# Binding an acidic and nonpolar surface on a HicB antitoxin

A surface that places carboxylates beside nonpolar side chains poses a chemical problem: a binder must cover the greasy atoms without stranding charges away from water or a partner. The target here, a HicB family antitoxin of a type II toxin-antitoxin system from Aphanizomenonaceae, offered such a surface along a helix and a neighboring strand.

Target sequence: MLSLEYYLSLKYPMSIYPEEDGGYTVMIPDLPGCMIQGDNLEEAIENINEARELWIETVYCSGKQQIHTKTYQRWFSLDMRKLAINQALSKRNEVELIKDENTGLKMENERLKIEVEKLRMEMVYKRS

Starting minibinder, 64 residues: SRIPAFAIYDQGKNVVRIKTKDGKRFIIKMEKKFILPEDAFKEVERIVNELGYRLLFWDFLPEN

The predicted pose of the binder on its target:
Amino acid sequence: MLSLEYYLSLKYPMSIYPEEDGGYTVMIPDLPGCMIQGDNLEEAIENINEARELWIETVYCSGKQQIHTKTYQRWFSLDMRKLAINQALSKRNEVELIKDENTGLKMENERLKIEVEKLRMEMVYKRS
Amino acid sequence: SRIPAFAIYDQGKNVVRIKTKDGKRFIIKMEKKFILPEDAFKEVERIVNELGYRLLFWDFLPEN
């Protein structure tokens, strides 16, 4: 038997609807009736997470309804391609950022090596 | 102004489960079973307001 903690750990897609008045409606389509309104997106996301937890707890404890465990299947054939492309771009950008930082560190190390050599040569020259 | 609360009425068990945004939880056995969602909503909202919270999320879980 699957535990409540298992269902609470599941990742469900959210639908976000900006409203004409500047607020947001957020819903979890796989959890029927799990929806929330908020004045800003950050608040709406916090509130839908609270609603999600309560929805799952209540349905689980009721014993009457199966909690949906499969998501994304119809939309994922197209969204998986876009997601994979964007994940690859994000990974590439992360690698480029690391390369830029590494290049900066290499340049700093080379500058320090040159400075140490200058000091070493100054010390040798003064002894002579 | 009031801290938000989230509530679901479980018709089968005749309980309302309440979570508040400041982290409190209430499980309240109702004195009578509600058949119509509107009736349950009115009583649950009254209870949430009496507890000092603002009802932000509501759902009715039917027994059938």

Every structure and effect described here came from computational prediction rather than measurement.

In the starting model, binder residues Phe6, Ile8, Phe57 and Leu61 lay against the target helix, with Phe57 also reaching the target strand. The binder's Lys19, Lys21 and Arg25 formed salt bridges with target glutamates. Each variant was built on the running best and compared with it.

## The nonpolar center and its charged border

The first variant combined two binder changes, Phe41 to Lys and Phe57 to Tyr. Phe41, in the binder's helix, had no steady target contact, while Phe57, in its fourth strand, rested on target Cys34, Met35, Ile36 and Ala51. Predicted binding under the pair was improved, and both changes were carried forward.

Lys41 also made no steady contact. Tyr57 kept the old packing, reached target Leu54 and hydrogen-bonded to the backbone of target Gly33. A tyrosine hydroxyl suits an exposed backbone group, but neither change could be credited alone.

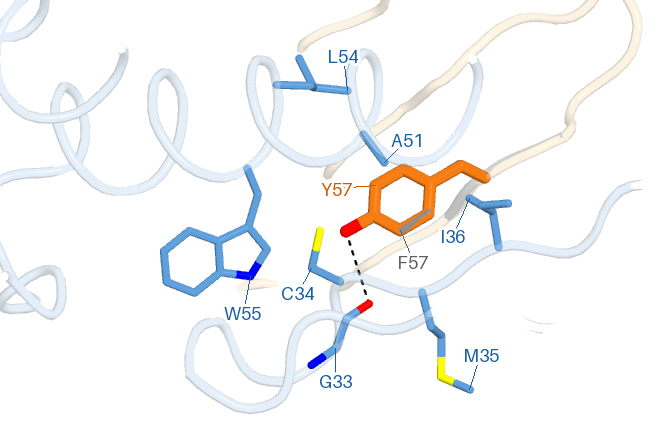
Phe57 to Tyr near target Gly33, Cys34, Met35 and Ile36, with the old binder laid onto the new pose, the old side chain gray, the new one orange and target residues blue. Dashes in these pictures mark polar contacts in a single prediction; some don't hold up in repeat predictions, and the text doesn't count them.

Ile8 to Val shortened a side chain in the binder's first strand that touched target Leu54, Trp55 and Thr58. The prediction was that binding would be compromised if this change were made. Val8 no longer reached Trp55, which instead hydrogen-bonded to binder Asp59, and binder Tyr57 lost its backbone hydrogen bond. The extra carbon of isoleucine probably helped fill this nonpolar patch.

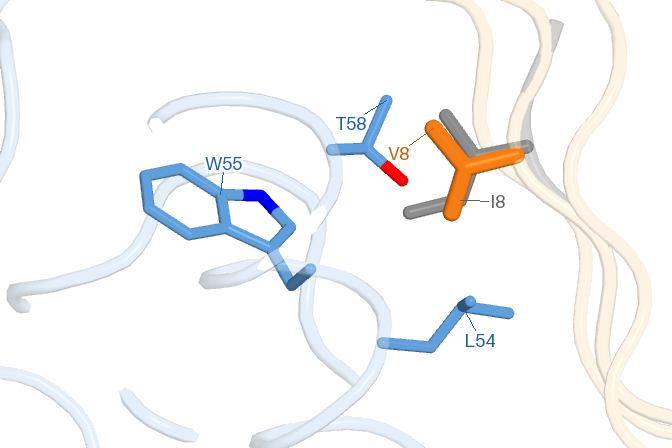
Ile8 to Val beside target Leu54, Trp55 and Thr58.

Binder Tyr57 to Glu replaced the ring that lay across the target strand, Ala51 and Leu54 and bonded to Gly33. Relative to the running best, it greatly weakened the predicted association. No reliable pose emerged, but a carboxylate would presumably be costly to bury against so nonpolar a surface.

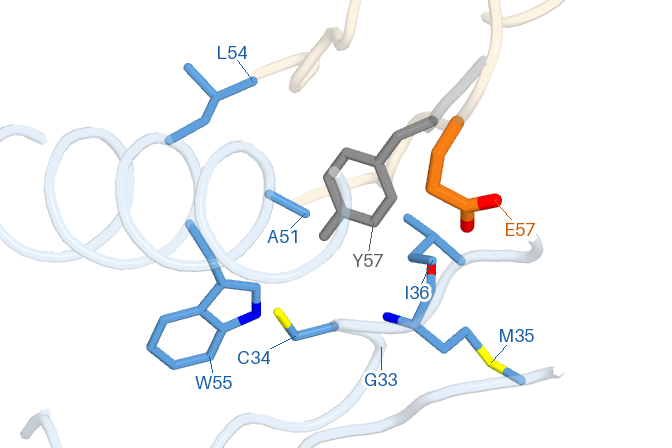
Tyr57 to Glu, laid onto the earlier design's pose, near target Cys34, Ile36, Ala51 and Leu54.

Binder Lys29 to Arg was paired with Tyr57 to His. Lys29, in the third strand, had no lasting target contact, whereas Tyr57 spanned the target's strand and helix. Placed in the running best, the pair shifted predicted binding very unfavorably. The binder could not be positioned with confidence. Histidine's smaller, more polar ring was the likelier cause, although the two changes were not separated.

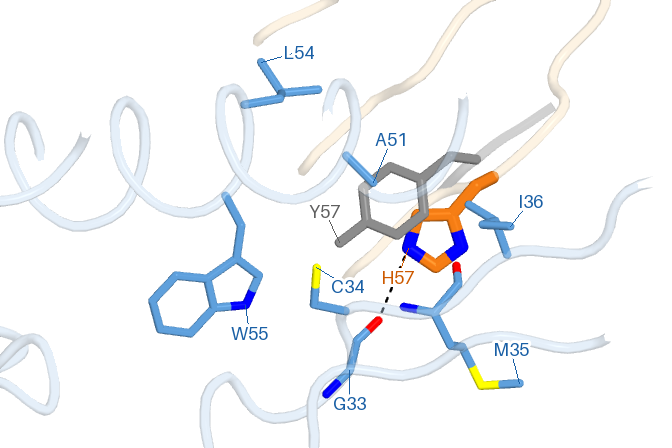
Tyr57 to His near target Gly33, Cys34, Ile36 and Ala51.

Lys21 to Arg altered a binder loop residue that formed a salt bridge with target Glu46 and a hydrogen bond with target Asn47. Modelled binding under this change was impaired. Arg21 kept both interactions, packed against Glu46 and added a bridge to target Glu50, while binder Lys19 lost its own bridge to Glu50. The longer cation may simply have taken its neighbor's partner.

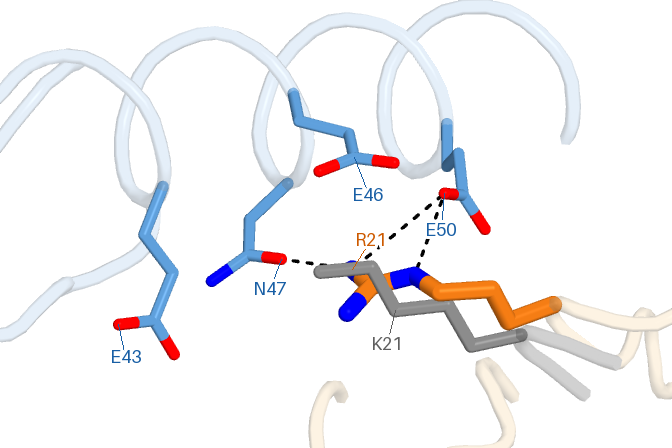
Lys21 to Arg among target Glu43, Glu46, Asn47 and Glu50.

Another variant joined binder Tyr57 to Met with Asn64 to Met. Tyr57 covered the target strand and adjoining helix, while the terminal Asn64 only grazed target Lys64. With these changes, binding would probably be severely compromised, according to the prediction. No dependable arrangement was found. A flexible nonpolar chain may be a poor substitute for a flat ring, though the terminal change could have contributed.

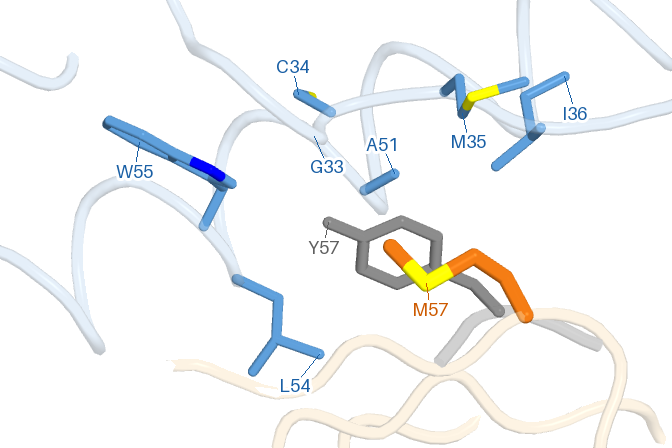
Tyr57 to Met near target Cys34, Met35, Ile36 and Ala51.

## An outlying loop and the strands facing the target helix

Glu31 to Pro changed a binder loop residue that had no steady contact with the target. Relative to the running best, it strengthened the computed association and was kept. Pro31 found no steady partner either. Elsewhere, binder Phe6 gained packing against target Ile36, and binder Lys19 lost it against target Leu54. These contacts did not clearly explain the gain, though proline may have stiffened the loop in a useful shape.

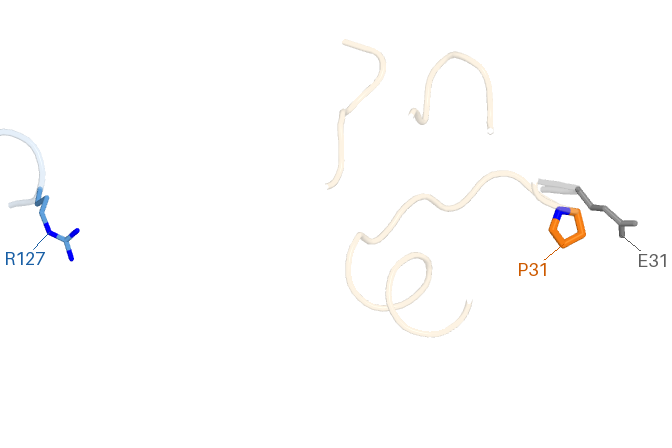
Glu31 to Pro, shown with target Arg127.

Binder Asp10 to Gln came together with Lys19 to Val. Asp10, in the first strand, brushed target Thr58 and Ser62. Lys19, in the second, lay against target Glu50 and formed salt bridges with it and Glu53. In the running best, the pair shifted modelled binding sharply for the worse.

The binder adopted a different pose, with Gln10 hydrogen-bonded to target Asp79 and Val19 just reaching target Met80. Losing the salt bridges may have undermined the original pose, but either change could have been responsible.

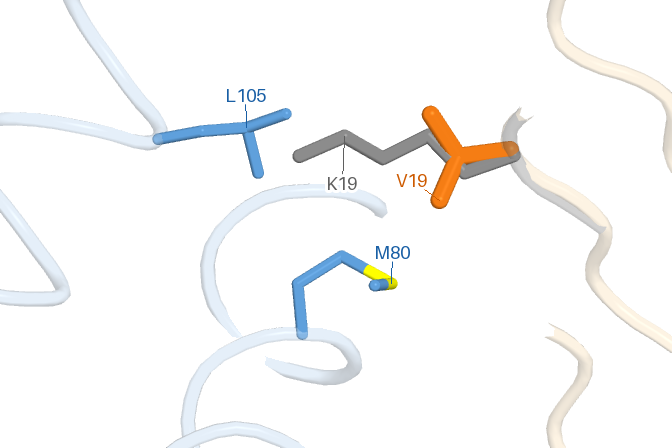
Lys19 to Val, with the old binder laid onto the new pose, near target Met80 and Leu105.

Binder Ile8 to Val was then tried with Pro31 present, where Ile8 still touched target Leu54, Trp55 and Thr58. Predicted binding was again impaired. Val8 lost Trp55 as before, although binder Lys19 regained target Leu54. The same loss in two backgrounds supported the inference that reaching the tryptophan mattered.

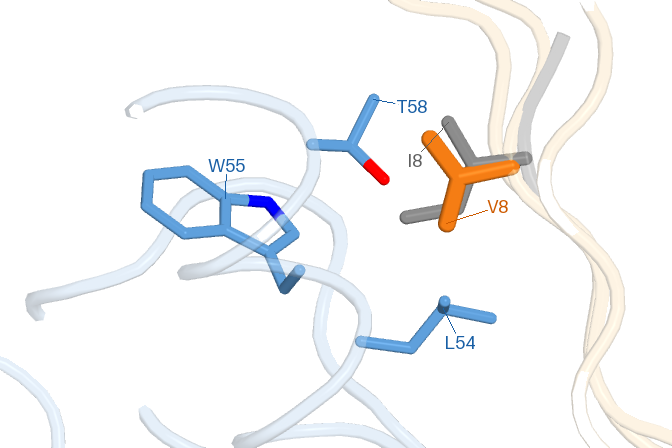
Ile8 to Val against target Leu54, Trp55 and Thr58.

Binder Lys19 to Gln put a neutral amide in place of the amine that paired with target Glu50 and Glu53. Were this change made, binding would be expected to suffer greatly. The complex had no trustworthy pose. Glutamine can donate hydrogen bonds, but it probably could not replace a positive charge between two carboxylates.

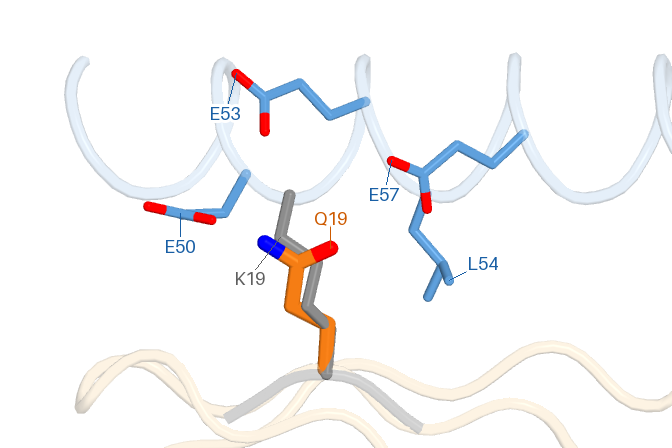
Lys19 to Gln, laid onto the earlier design's pose, near target Glu50, Glu53, Leu54 and Glu57.

Binder Asp10 to Tyr enlarged a residue that made only glancing contact with target Thr58 and Ser62. Relative to the running best, it weakened the predicted association severely. The binder's placement became uncertain, and the sparse original contacts did not explain so large an effect. The ring may have been too bulky, or the aspartate may have supported the binder's own structure.

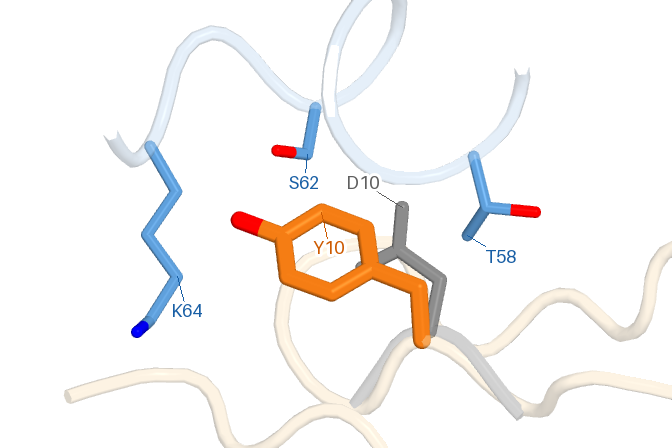
Asp10 to Tyr near target Thr58, Ser62 and Lys64.

Binder Lys19 to Ser removed both the chain that rested on target Glu50 and the charge shared between it and Glu53. Placed in the running best, it shifted computed binding very unfavorably. No convincing pose remained. Serine is polar, but it presumably lacked both the reach and the charge for these glutamates.

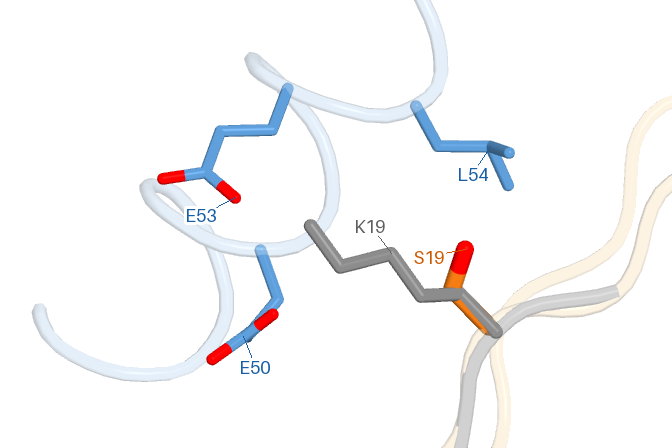
Lys19 to Ser, laid onto the earlier design's pose, near target Glu50, Glu53 and Leu54.

Binder Ile8 to Ser put a small hydroxyl-bearing residue where a branched hydrocarbon had met target Leu54, Trp55 and Thr58. Predicted binding under this change was greatly impaired. New contacts could not be assigned reliably. The progression from isoleucine through valine to serine suggested that the penalty grew as nonpolar bulk was removed.

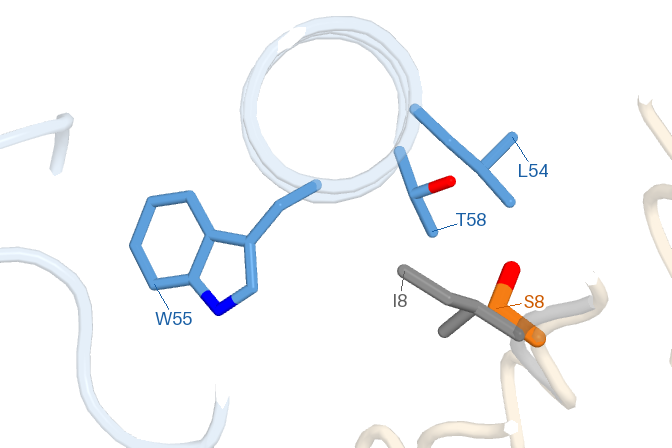
Ile8 to Ser, laid onto the earlier design's pose, beside target Leu54, Trp55 and Thr58.

## The target strand and the flanks of the helix

Binder Tyr57 to Phe removed the hydroxyl bonded to target Gly33, leaving the ring that by then touched target Cys34, Met35, Ile36 and Ala51. With this reversal, binding was predicted to remain about the same, and the running best kept tyrosine.

Phe57 held Cys34, Ile36 and Ala51 but lost Gly33 and Met35. Binder Lys19 gained target Leu54, and binder Phe6 lost target Ile36. The six-membered aromatic ring therefore seemed more important than the hydroxyl, a further reason not to assign the first variant's gain to that hydrogen bond.

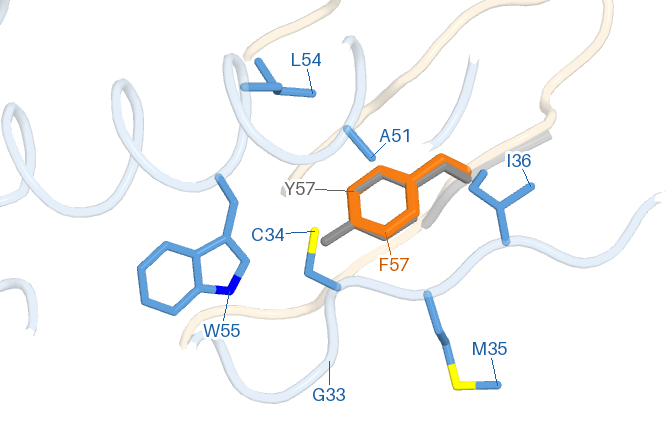
Tyr57 to Phe near target Gly33, Cys34, Met35, Ile36 and Ala51.

Binder Lys19 to Tyr exchanged the partner of target Glu50 and Glu53 for a large neutral ring. Relative to the running best, it greatly weakened the modelled association. The prediction gave no secure pose. Neutral replacements of very different sizes had all fared badly here, which pointed to charge as the missing property.

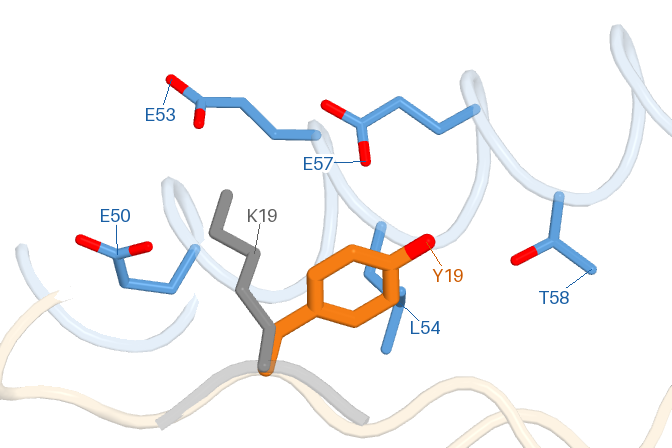
Lys19 to Tyr, laid onto the earlier design's pose, near target Glu50, Glu53, Leu54 and Glu57.

Asp59 to Tyr changed a residue in the binder's fourth strand that scarcely reached target Pro32, Gly33 and Trp55. Placed in the running best, it shifted predicted binding favorably and was carried forward.

Tyr59 packed against those residues and hydrogen-bonded to the backbone of Pro32. Binder Lys19 regained target Leu54, while binder Phe6 lost target Ile36. Proline and tryptophan offer good surfaces for an aromatic ring, so tyrosine probably filled space that the short, charged aspartate had left unused.

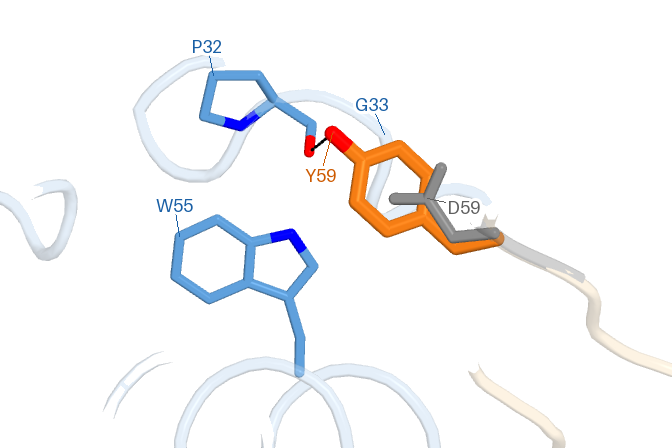
Asp59 to Tyr beside target Pro32, Gly33 and Trp55.

Farther along the same binder strand, Leu61 to Thr shortened a side chain that rested on target Val59. Computed binding under this change was severely impaired. Thr61 only skimmed target Thr58. Binder Lys13 gained a hydrogen bond to the backbone of target Cys61, and binder Leu56 reached target Ile36, but these apparently could not make up for the lost nonpolar contact.

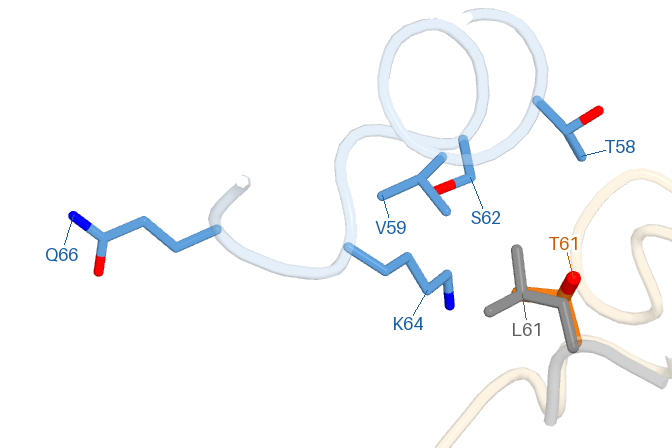
Leu61 to Thr near target Thr58, Val59, Ser62 and Lys64.

Binder Lys21 to Glu reversed the charge of the loop residue that engaged target Glu46 and Asn47. If this change were made, binding would be expected to weaken, and it was not kept. Glu21 had no salt bridge and only brushed Asn47, probably because the nearby target carboxylates repelled it.

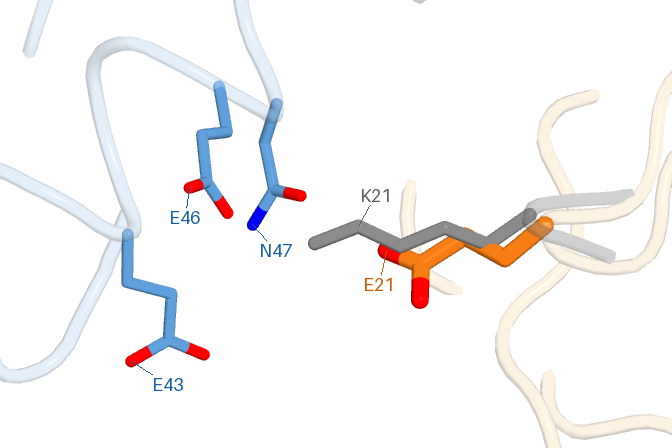
Lys21 to Glu near target Glu43, Glu46 and Asn47.

## The interface as a whole

The best design overall carried Glu31 to Pro, Phe41 to Lys, Phe57 to Tyr and Asp59 to Tyr. Its predicted binding was far better than that of the starting design, and its interface was modelled with confidence.

Final sequence: SRIPAFAIYDQGKNVVRIKTKDGKRFIIKMPKKFILPEDAKKEVERIVNELGYRLLYWYFLPEN

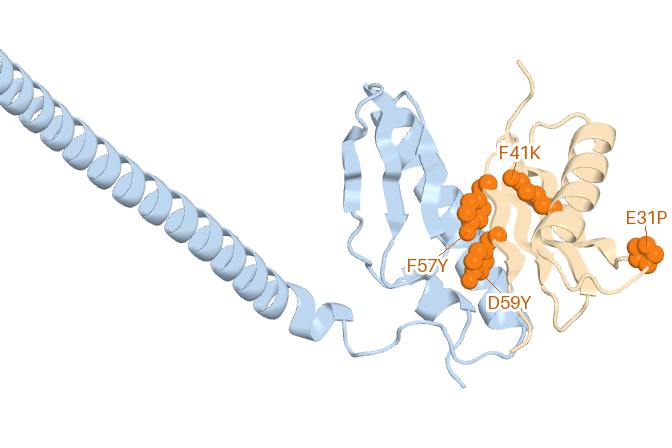
The whole final complex, with the target pale blue, the binder pale orange and the side chains that differ from the start shown as orange spheres.

The predictions favored a binder sheet with substantial nonpolar side chains: tyrosine or phenylalanine at position 57 against the target strand and Ala51, tyrosine at 59 against target Pro32 and Trp55, isoleucine at 8 reaching the same tryptophan, and leucine at 61 on target Val59. Along the acidic border, they favored lysine at binder position 19 for target Glu50 and Glu53, and lysine at 21 for target Glu46 and Asn47. Proline at binder position 31 helped without steady contact.

The changes to avoid, on these predictions, were smaller or more polar residues at binder positions 8 and 61, loss of the six-membered ring at 57, neutral residues at 19 and tyrosine at 10. At position 21, both glutamate and arginine were disfavored, suggesting that the placement of a charge mattered as well as its sign.